Redesigning a minibinder for Bacillus IbpA

The target is IbpA, an HSP20 family molecular chaperone from Bacillus.

Target sequence: MVHGKKEQLLKVDDIERWLENYFLDPLTSYLDEAAFRIDLFETAEEYIIEALLPAYRLQDIEIILETNNISIRVSKGSSEHNRKQRNIPFPFPVIEHEVTAAFHDEVLEVFIAKNKLCAGIIRKVLIVQ

Starting binder: SKTAEERKLEAAEVAYGIAKTRLDTLMSILRPLIAEFNKSDSDEEREAILEKMDSAIDFYMGIQDELLKAFEETLEKIEEEDRRAQ

Predicted starting complex, target first:
């Protein structure tokens, strides 16, 4: 019988997505609710962080690039209760990559170039509109 | 001085980092096994590979369950400490 299919293959992406849901979703759900929602995407040329920041303005947002981490900080006014932050860790020295950011329609997009490198210093990322 | 909400966020970020590292380690074990599975024509060999994958997954899911429990306990502790300070 030839119903046994060689094309019955395990797909790395499906297995990884299932495991990500198990390992990370409870923690990301907490962080999304307690601070603000982020999503991470990957294209051929870039990693893209999207942060949903309703009711924030450009001047409320700060992005800090560190060796293996990108911090997105937001605040409204001077109250400590209005400060929120997310940290996005990378398994490579993201500080050595070109990072740009845009804020439009309450969405912050942070673009990390895979193949454009720069001098790796701790820095604030400029956000354009 | 850190607020209770800031302490909870920090605890969540620490837990996330540990979980991410464990997930990355588990994936580093699974990727070569998935490749071996996809190259194999043997039902017996494929079953043995799946058993290895399941064993690794079960182990890491177990320590992840412990991590999530510890995180929840940390949140409760911070909340209780905050209420007592009120």

All structures and changes in binding described here are computed predictions, and none has been checked by experiment.

Problem: Binder L9 touches target A34, A15 touches target L27, L23 lies against target L19, E20, F23 and L24, and N38 hydrogen-bonds to the target's L10 backbone. What does L9A+A15R+L23F+N38S do?

Solution: Predicted binding is much weaker, with no reliable docking. Arginine may fit poorly beside target L27, but no edit can be singled out. The starting binder remains the parent, the best design so far.

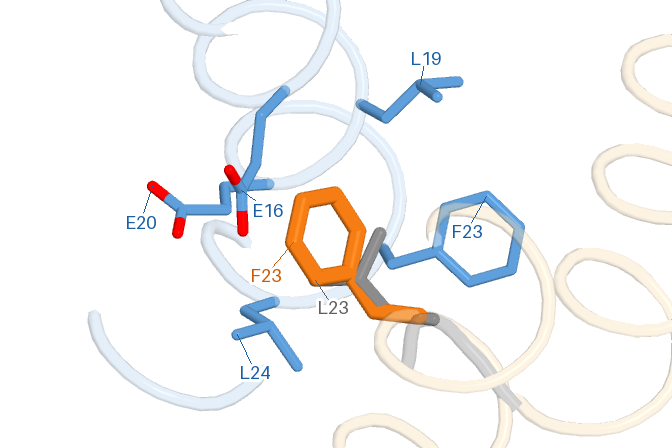
L23F overlaid on the parent's pose near target L19, E20, F23 and L24, with old side chains gray, new ones orange and target residues blue. These views use one predicted model apiece and draw its polar contacts as dashes; the text follows the consensus of the predictions, so the two can differ.

Problem: Binder R46 hydrogen-bonds to the target's Q8 backbone, and M61 rests on target W18 and Y22. How does R46L+M61F compare?

Solution: Predicted binding is essentially unchanged, so the parent stays. F61 adds target L19 and F23, while L46 trades the hydrogen bond for contact with target K6. Gains and losses may cancel.

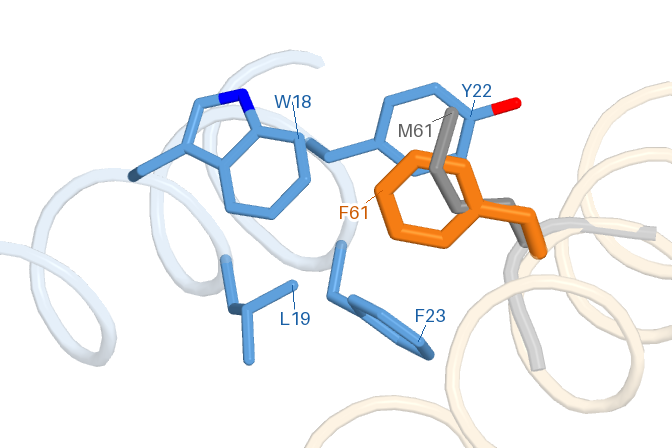
M61F beside target W18, L19, Y22 and F23.

Problem: Binder E6 has no lasting contact, A19 grazes target F23, L24 and L27, L26 covers target L19 and F23, and D65 hydrogen-bonds to target Y22. What follows from E6R+A19V+L26S+D65Y?

Solution: The predicted effect is negative. V19 sits more snugly, but R6 only brushes target E80, and S26 and Y65 lose their partners. Those losses probably outweigh the gain.

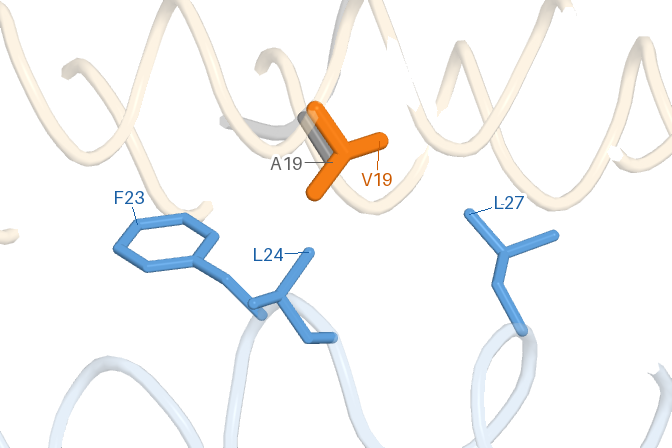
A19V beside target F23, L24 and L27.

Problem: Binder L23 meets target L19, E20, F23 and L24, and I34 meets target L10, V12 and I15. Binder L50 skims target L10, and F71 lies against target L27 and Y30. What about L23Y+I34S+L50M+F71E?

Solution: Predicted binding is stronger, and this variant becomes the parent. Y23 keeps most of the leucine's contacts and hydrogen-bonds to target E16, while S34 bonds to the target's L10 backbone. M50 and E71 touch little. Tyrosine plausibly suits a site with both nonpolar and polar groups, though the edits share the credit.

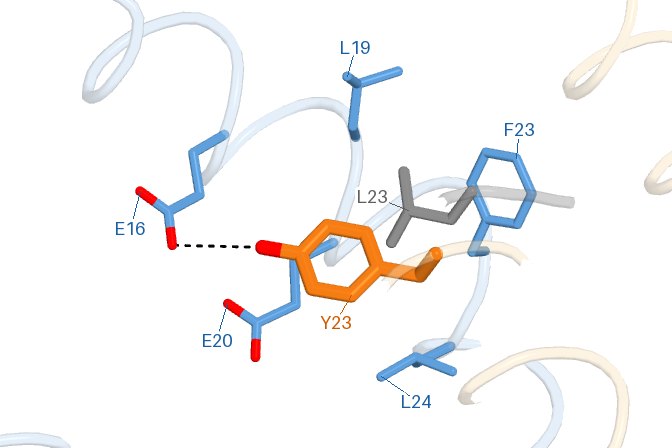
L23Y among target E16, L19, E20, F23 and L24.

Problem: Binder K20 contacts target L40, I88 and P89, hydrogen-bonding to the P89 backbone, and Y23 bonds to target E16. How does K20L+Y23L fare?

Solution: Predicted binding is much weaker. L20 touches target L24 and P89, and L23 retains target L19, E20 and F23. Neither side chain can hydrogen-bond, which likely explains the loss.

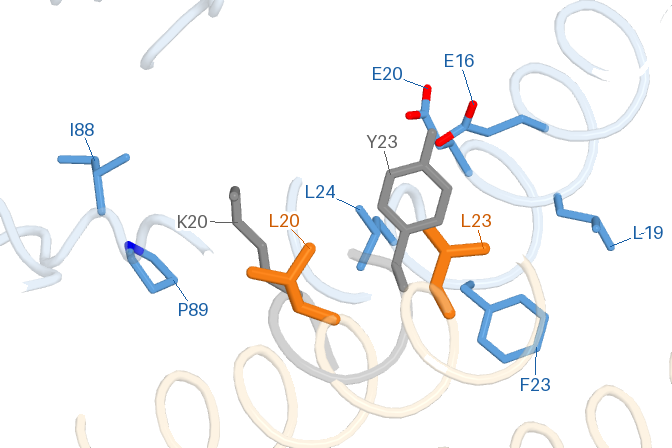
Y23L and K20L near target E16, L19, F23 and P89.

Problem: Binder A12 nestles against target Y30 and L31, and D24 against target P91. What does A12V+D24S do?

Solution: The predicted effect is strongly negative. V12 adds target L27, but S24 leaves P91, and binder K20 loses target L40. Valine may crowd a tight spot, or the aspartate may matter.

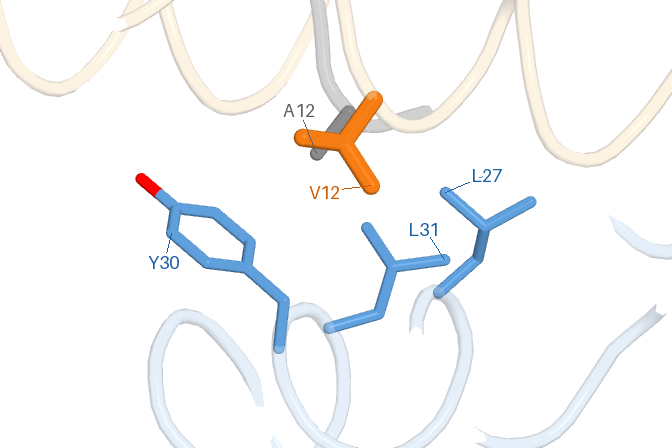
A12V beside target L27, Y30 and L31.

Problem: Binder M27 rests on target E16. Binder S1 lightly touches target H81, T21 target P89, and L30 target V12 and L19. What happens with S1L+T21Y+M27A+L30W?

Solution: Predicted binding is far weaker, and the binder shifts. L1, Y21 and A27 have no stable partners, and W30 only grazes target E16. The tryptophan apparently cannot replace the methionine's packing.

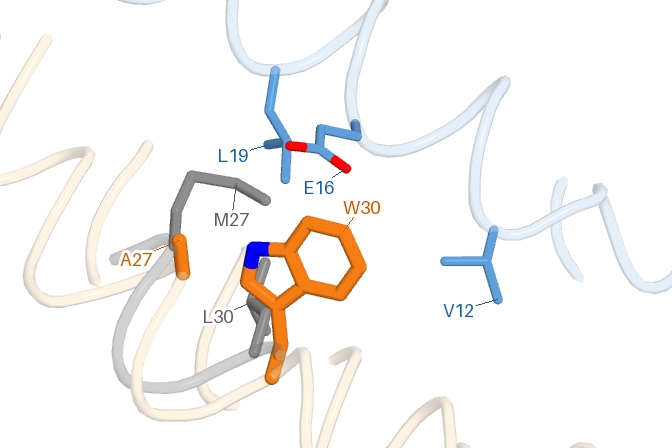
L30W and M27A near target V12, E16 and L19.

Problem: Binder L30 is in light contact with target V12 and L19, and F37 covers target L10. How does L30F+F37M compare?

Solution: Predicted binding holds about level, and the parent stays. F30 settles against target V12, I15 and E16, but M37 meets target Q8 instead of L10. One patch seems to be traded for another.

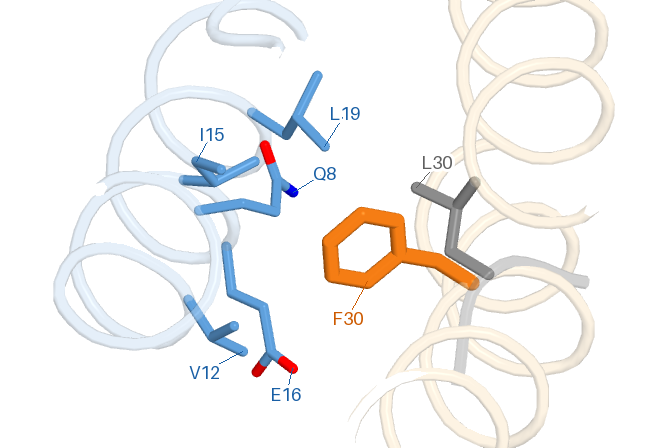
L30F near target V12, I15, E16 and L19.

Problem: Binder Y16 lies against target L24, L27 and L31, while N38 touches target L9 and L10 and bonds to the L10 backbone. What does Y16W+N38W do?

Solution: The predicted effect is positive, making this variant the parent. W16 keeps the three leucines, reaches target I38, L40, I88 and P89, and hydrogen-bonds to target T28. W38 only skims L10. The larger ring at 16 probably drives the gain by filling a hydrophobic pocket between the target's helix and strands.

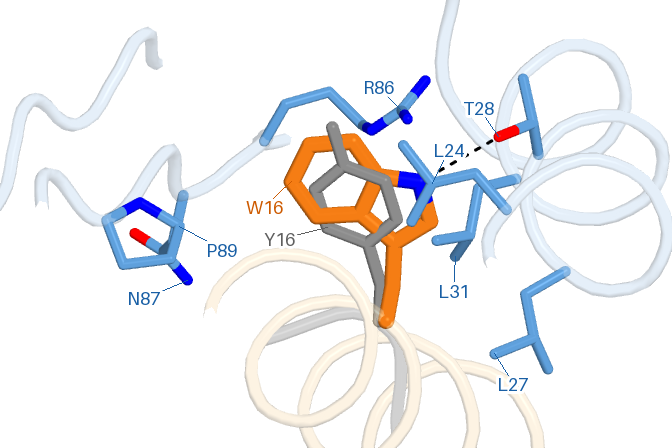
Y16W among target L24, L27, T28, L31 and P89.

Problem: Binder K8 grazes target Y30, W16 fills the pocket, Y23 bonds to the target's E16 backbone, and Y60 contacts target F23. What about K8Q+W16R+Y23K+Y60F?

Solution: Predicted binding is much weaker, with the binder displaced. Q8 and F60 keep their contacts, and K23 forms a salt bridge with target E16. R16 retains only target L27 and T28, so the emptied pocket is a likely cause.

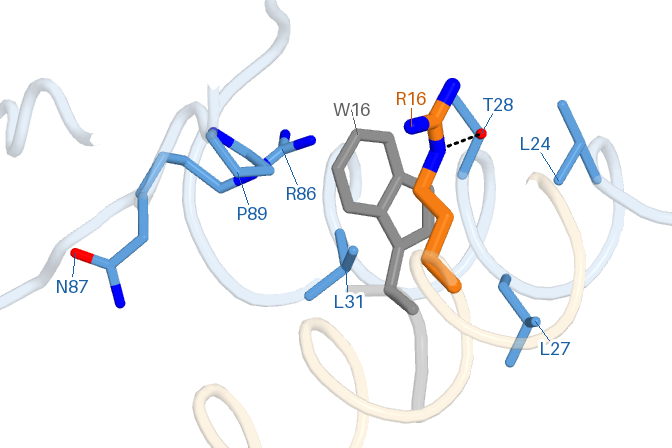
W16R near target L24, L27, T28 and L31.

Problem: Binder R31 forms salt bridges with target E16 and E42, while M53 has no lasting contact. What follows from R31E+M53L?

Solution: The predicted effect is strongly negative, and no dependable complex emerges. A glutamate facing two target glutamates would presumably turn attraction into repulsion.

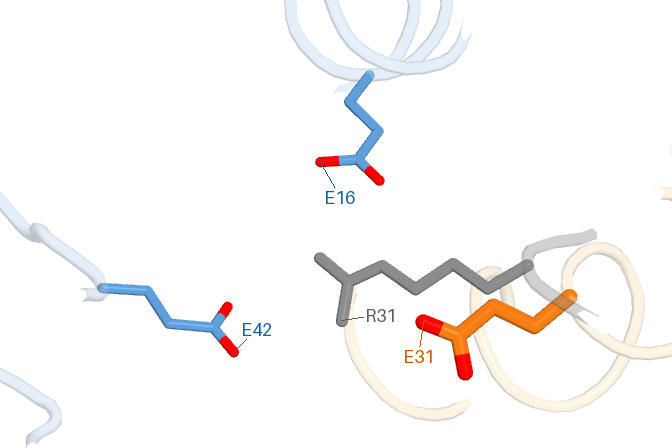
R31E overlaid on the parent's pose near target E16 and E42.

Problem: Binder D24 touches target P91, M27 target E16 and L19, and M61 target W18 and Y22, while D54 has no regular partner. How does D24N+M27F+D54N+M61K fare?

Solution: Predicted binding is far weaker. F27 adds target V12, K61 keeps both aromatic neighbors, and N24 and N54 make only glancing contacts. Binder W16 loses target L40 and I88, hinting at poorer seating, but the contacts reveal no single cause.

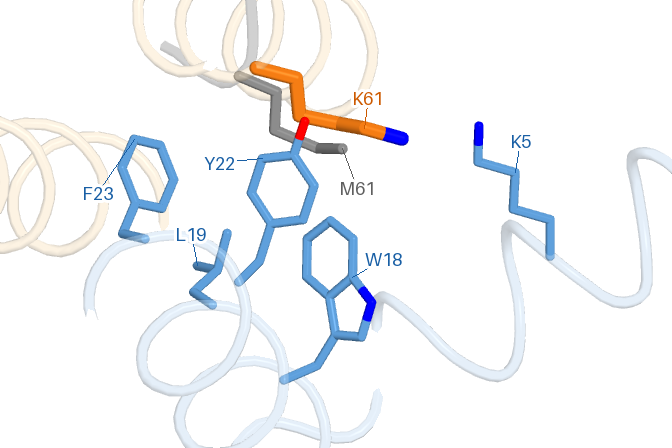
M61K beside target W18 and Y22.

Problem: Binder W16 spans the pocket from target L24 to P89, and M61 lies on target W18 and Y22. What does W16Y+M61K do?

Solution: Predicted binding is weaker. K61 holds the same neighbors, but Y16 reaches only target L27, T28 and L31. The smaller ring apparently falls short of the strands.

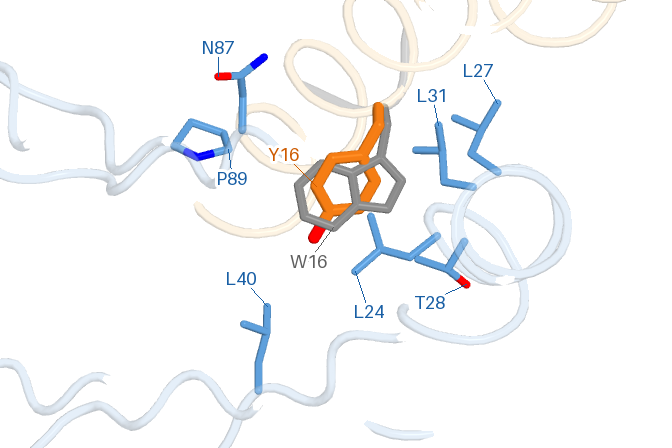
W16Y near target L27, T28, L31, L40 and P89.

Problem: With the same parent contacts at binder W16 and M61, what does W16R+M61K do?

Solution: Predicted binding is much weaker, and no trustworthy docking is found. Only position 16 differs from the previous variant, so arginine fares worse there than tyrosine, probably because the pocket is a poor home for a charge.

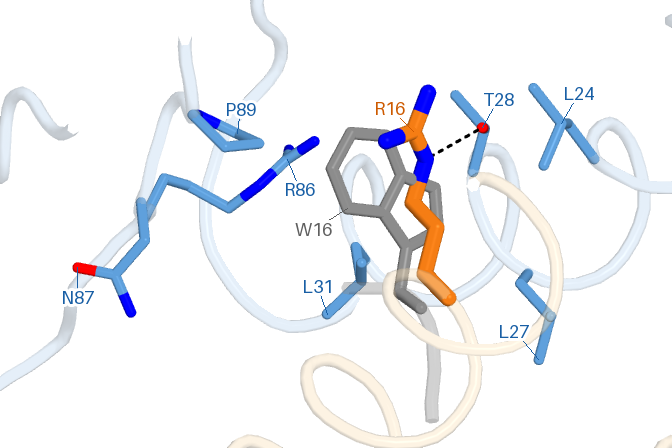
W16R near target L24, L27, T28 and L31.

Problem: Binder E13 forms a salt bridge with target R86 and bonds to the target's N87 backbone. Binder W16 occupies the pocket, G17 brushes target P89, and Y23 bonds to target E16. What about E13K+W16M+G17V+Y23N?

Solution: The predicted effect is negative, and the binder docks differently. K13 and V17 lack partners, M16 grazes target H81, and N23 bonds to target Y30. Losing several anchors together probably undoes the original arrangement.

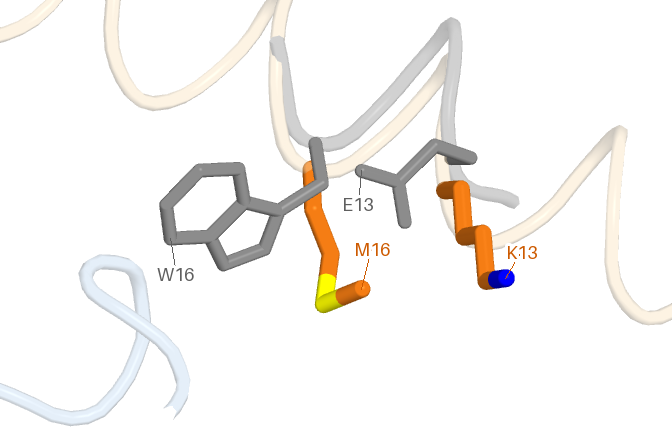
W16M and E13K, with the parent overlaid on the variant's pose.

Problem: Binder S1 has no stable contact, W16 sits in the pocket, D24 touches target P91, and M61 touches target W18 and Y22. How does S1R+W16R+D24N+M61E compare?

Solution: Predicted binding is far weaker, in a different orientation. R16 pairs with target E46 and touches target I48 and F111, N24 skims target R37, and R1 stays free. E61 lands near the like-charged target E16. The new salt bridge seems a poor substitute for the filled pocket.

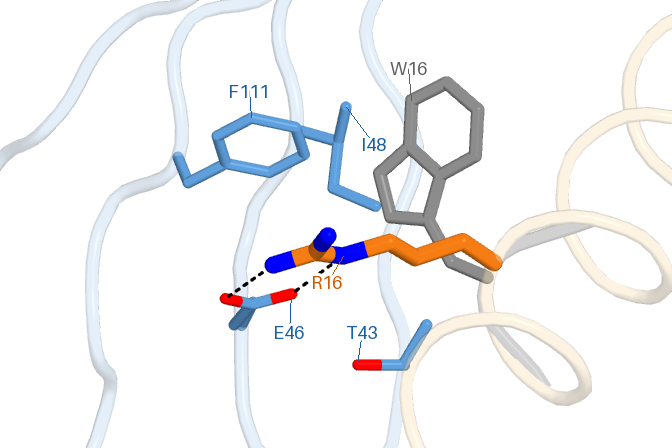
W16R near target E46, I48 and F111, with the parent overlaid.

Problem: Binder Y23 and R31 both engage target E16, and R31 also pairs with target E42. What happens with Y23L+R31F?

Solution: The predicted effect is strongly negative, and the binder adopts another position. L23 only brushes target Y30, and F31 finds no partner. The polar links to this acidic patch likely help orient the binder.

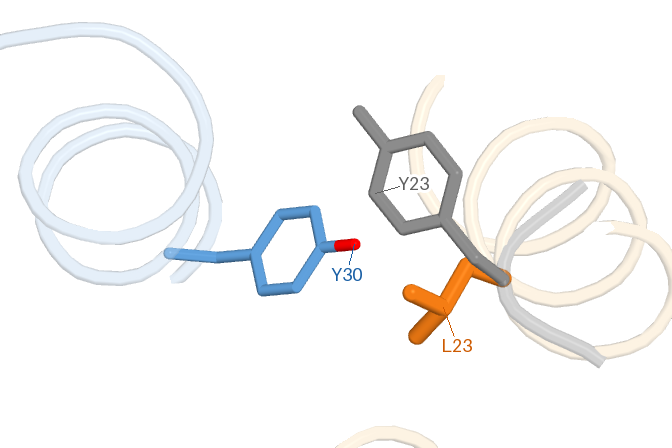
Y23L near target Y30, with the parent overlaid.

Problem: Binder S34 grazes target V12, and D65 hydrogen-bonds to target Y22. What does S34I+D65E do?

Solution: Predicted binding is weaker. I34 regains target L10, V12 and I15, and E65 keeps the hydrogen bond, although binder M27 loses target L19. The contacts do not clearly explain the decline.

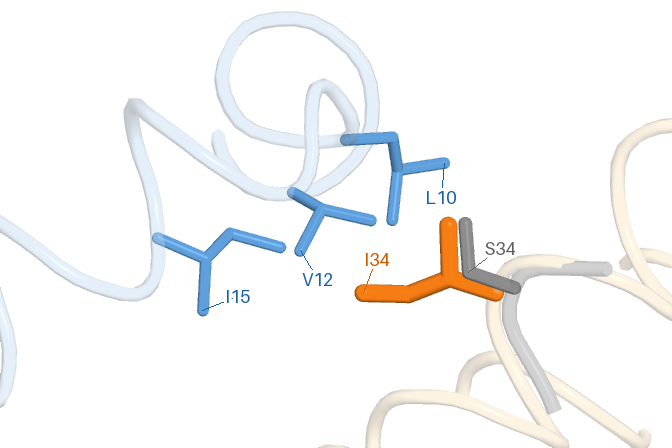
S34I beside target L10, V12 and I15.

The best design overall carries L23Y+I34S+L50M+F71E and Y16W+N38W, and its predicted binding is stronger than the starting binder's.

Final binder: SKTAEERKLEAAEVAWGIAKTRYDTLMSILRPLSAEFWKSDSDEEREAIMEKMDSAIDFYMGIQDELLKAEEETLEKIEEEDRRAQ

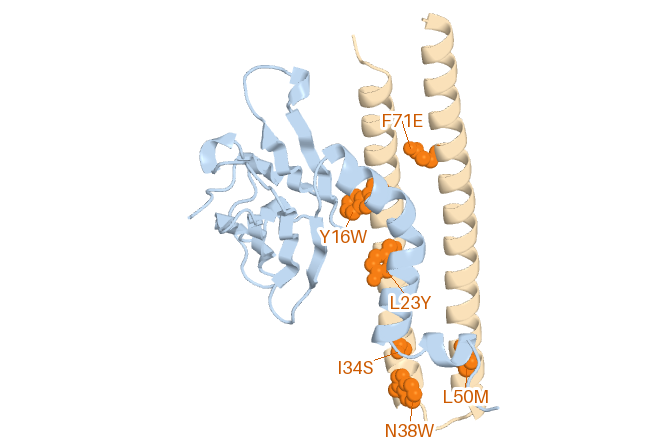
The final complex, with the target pale blue, the binder pale orange and side chains that differ from the start as orange spheres.

The predictions favor a binder whose first helix places tryptophan at 16, filling the pocket lined by target L24, L27, L31, I38, L40, I88 and P89. They also favor tyrosine at 23, lying against target L19 and F23 while hydrogen-bonding to target E16. Polar anchors surround these: binder R31 for target E16 and E42, E13 for target R86, and K20 for the target's P89 backbone.

The preferred designs keep alanine at 12 and 15, aspartate at 24, and nonpolar L26 and M27. On the second helix, binder Y60, M61, Q64 and L68 cover the target's surface from W18 to L27, and D65 bonds to target Y22. Because edits always came in groups, these individual preferences are inferences.

The predictions argue against charged or smaller residues at 16, an acid at 31, and replacing the polar anchors with nonpolar side chains. Added packing at 19, 30, 34 or 61 brought no predicted gain in the combinations tried.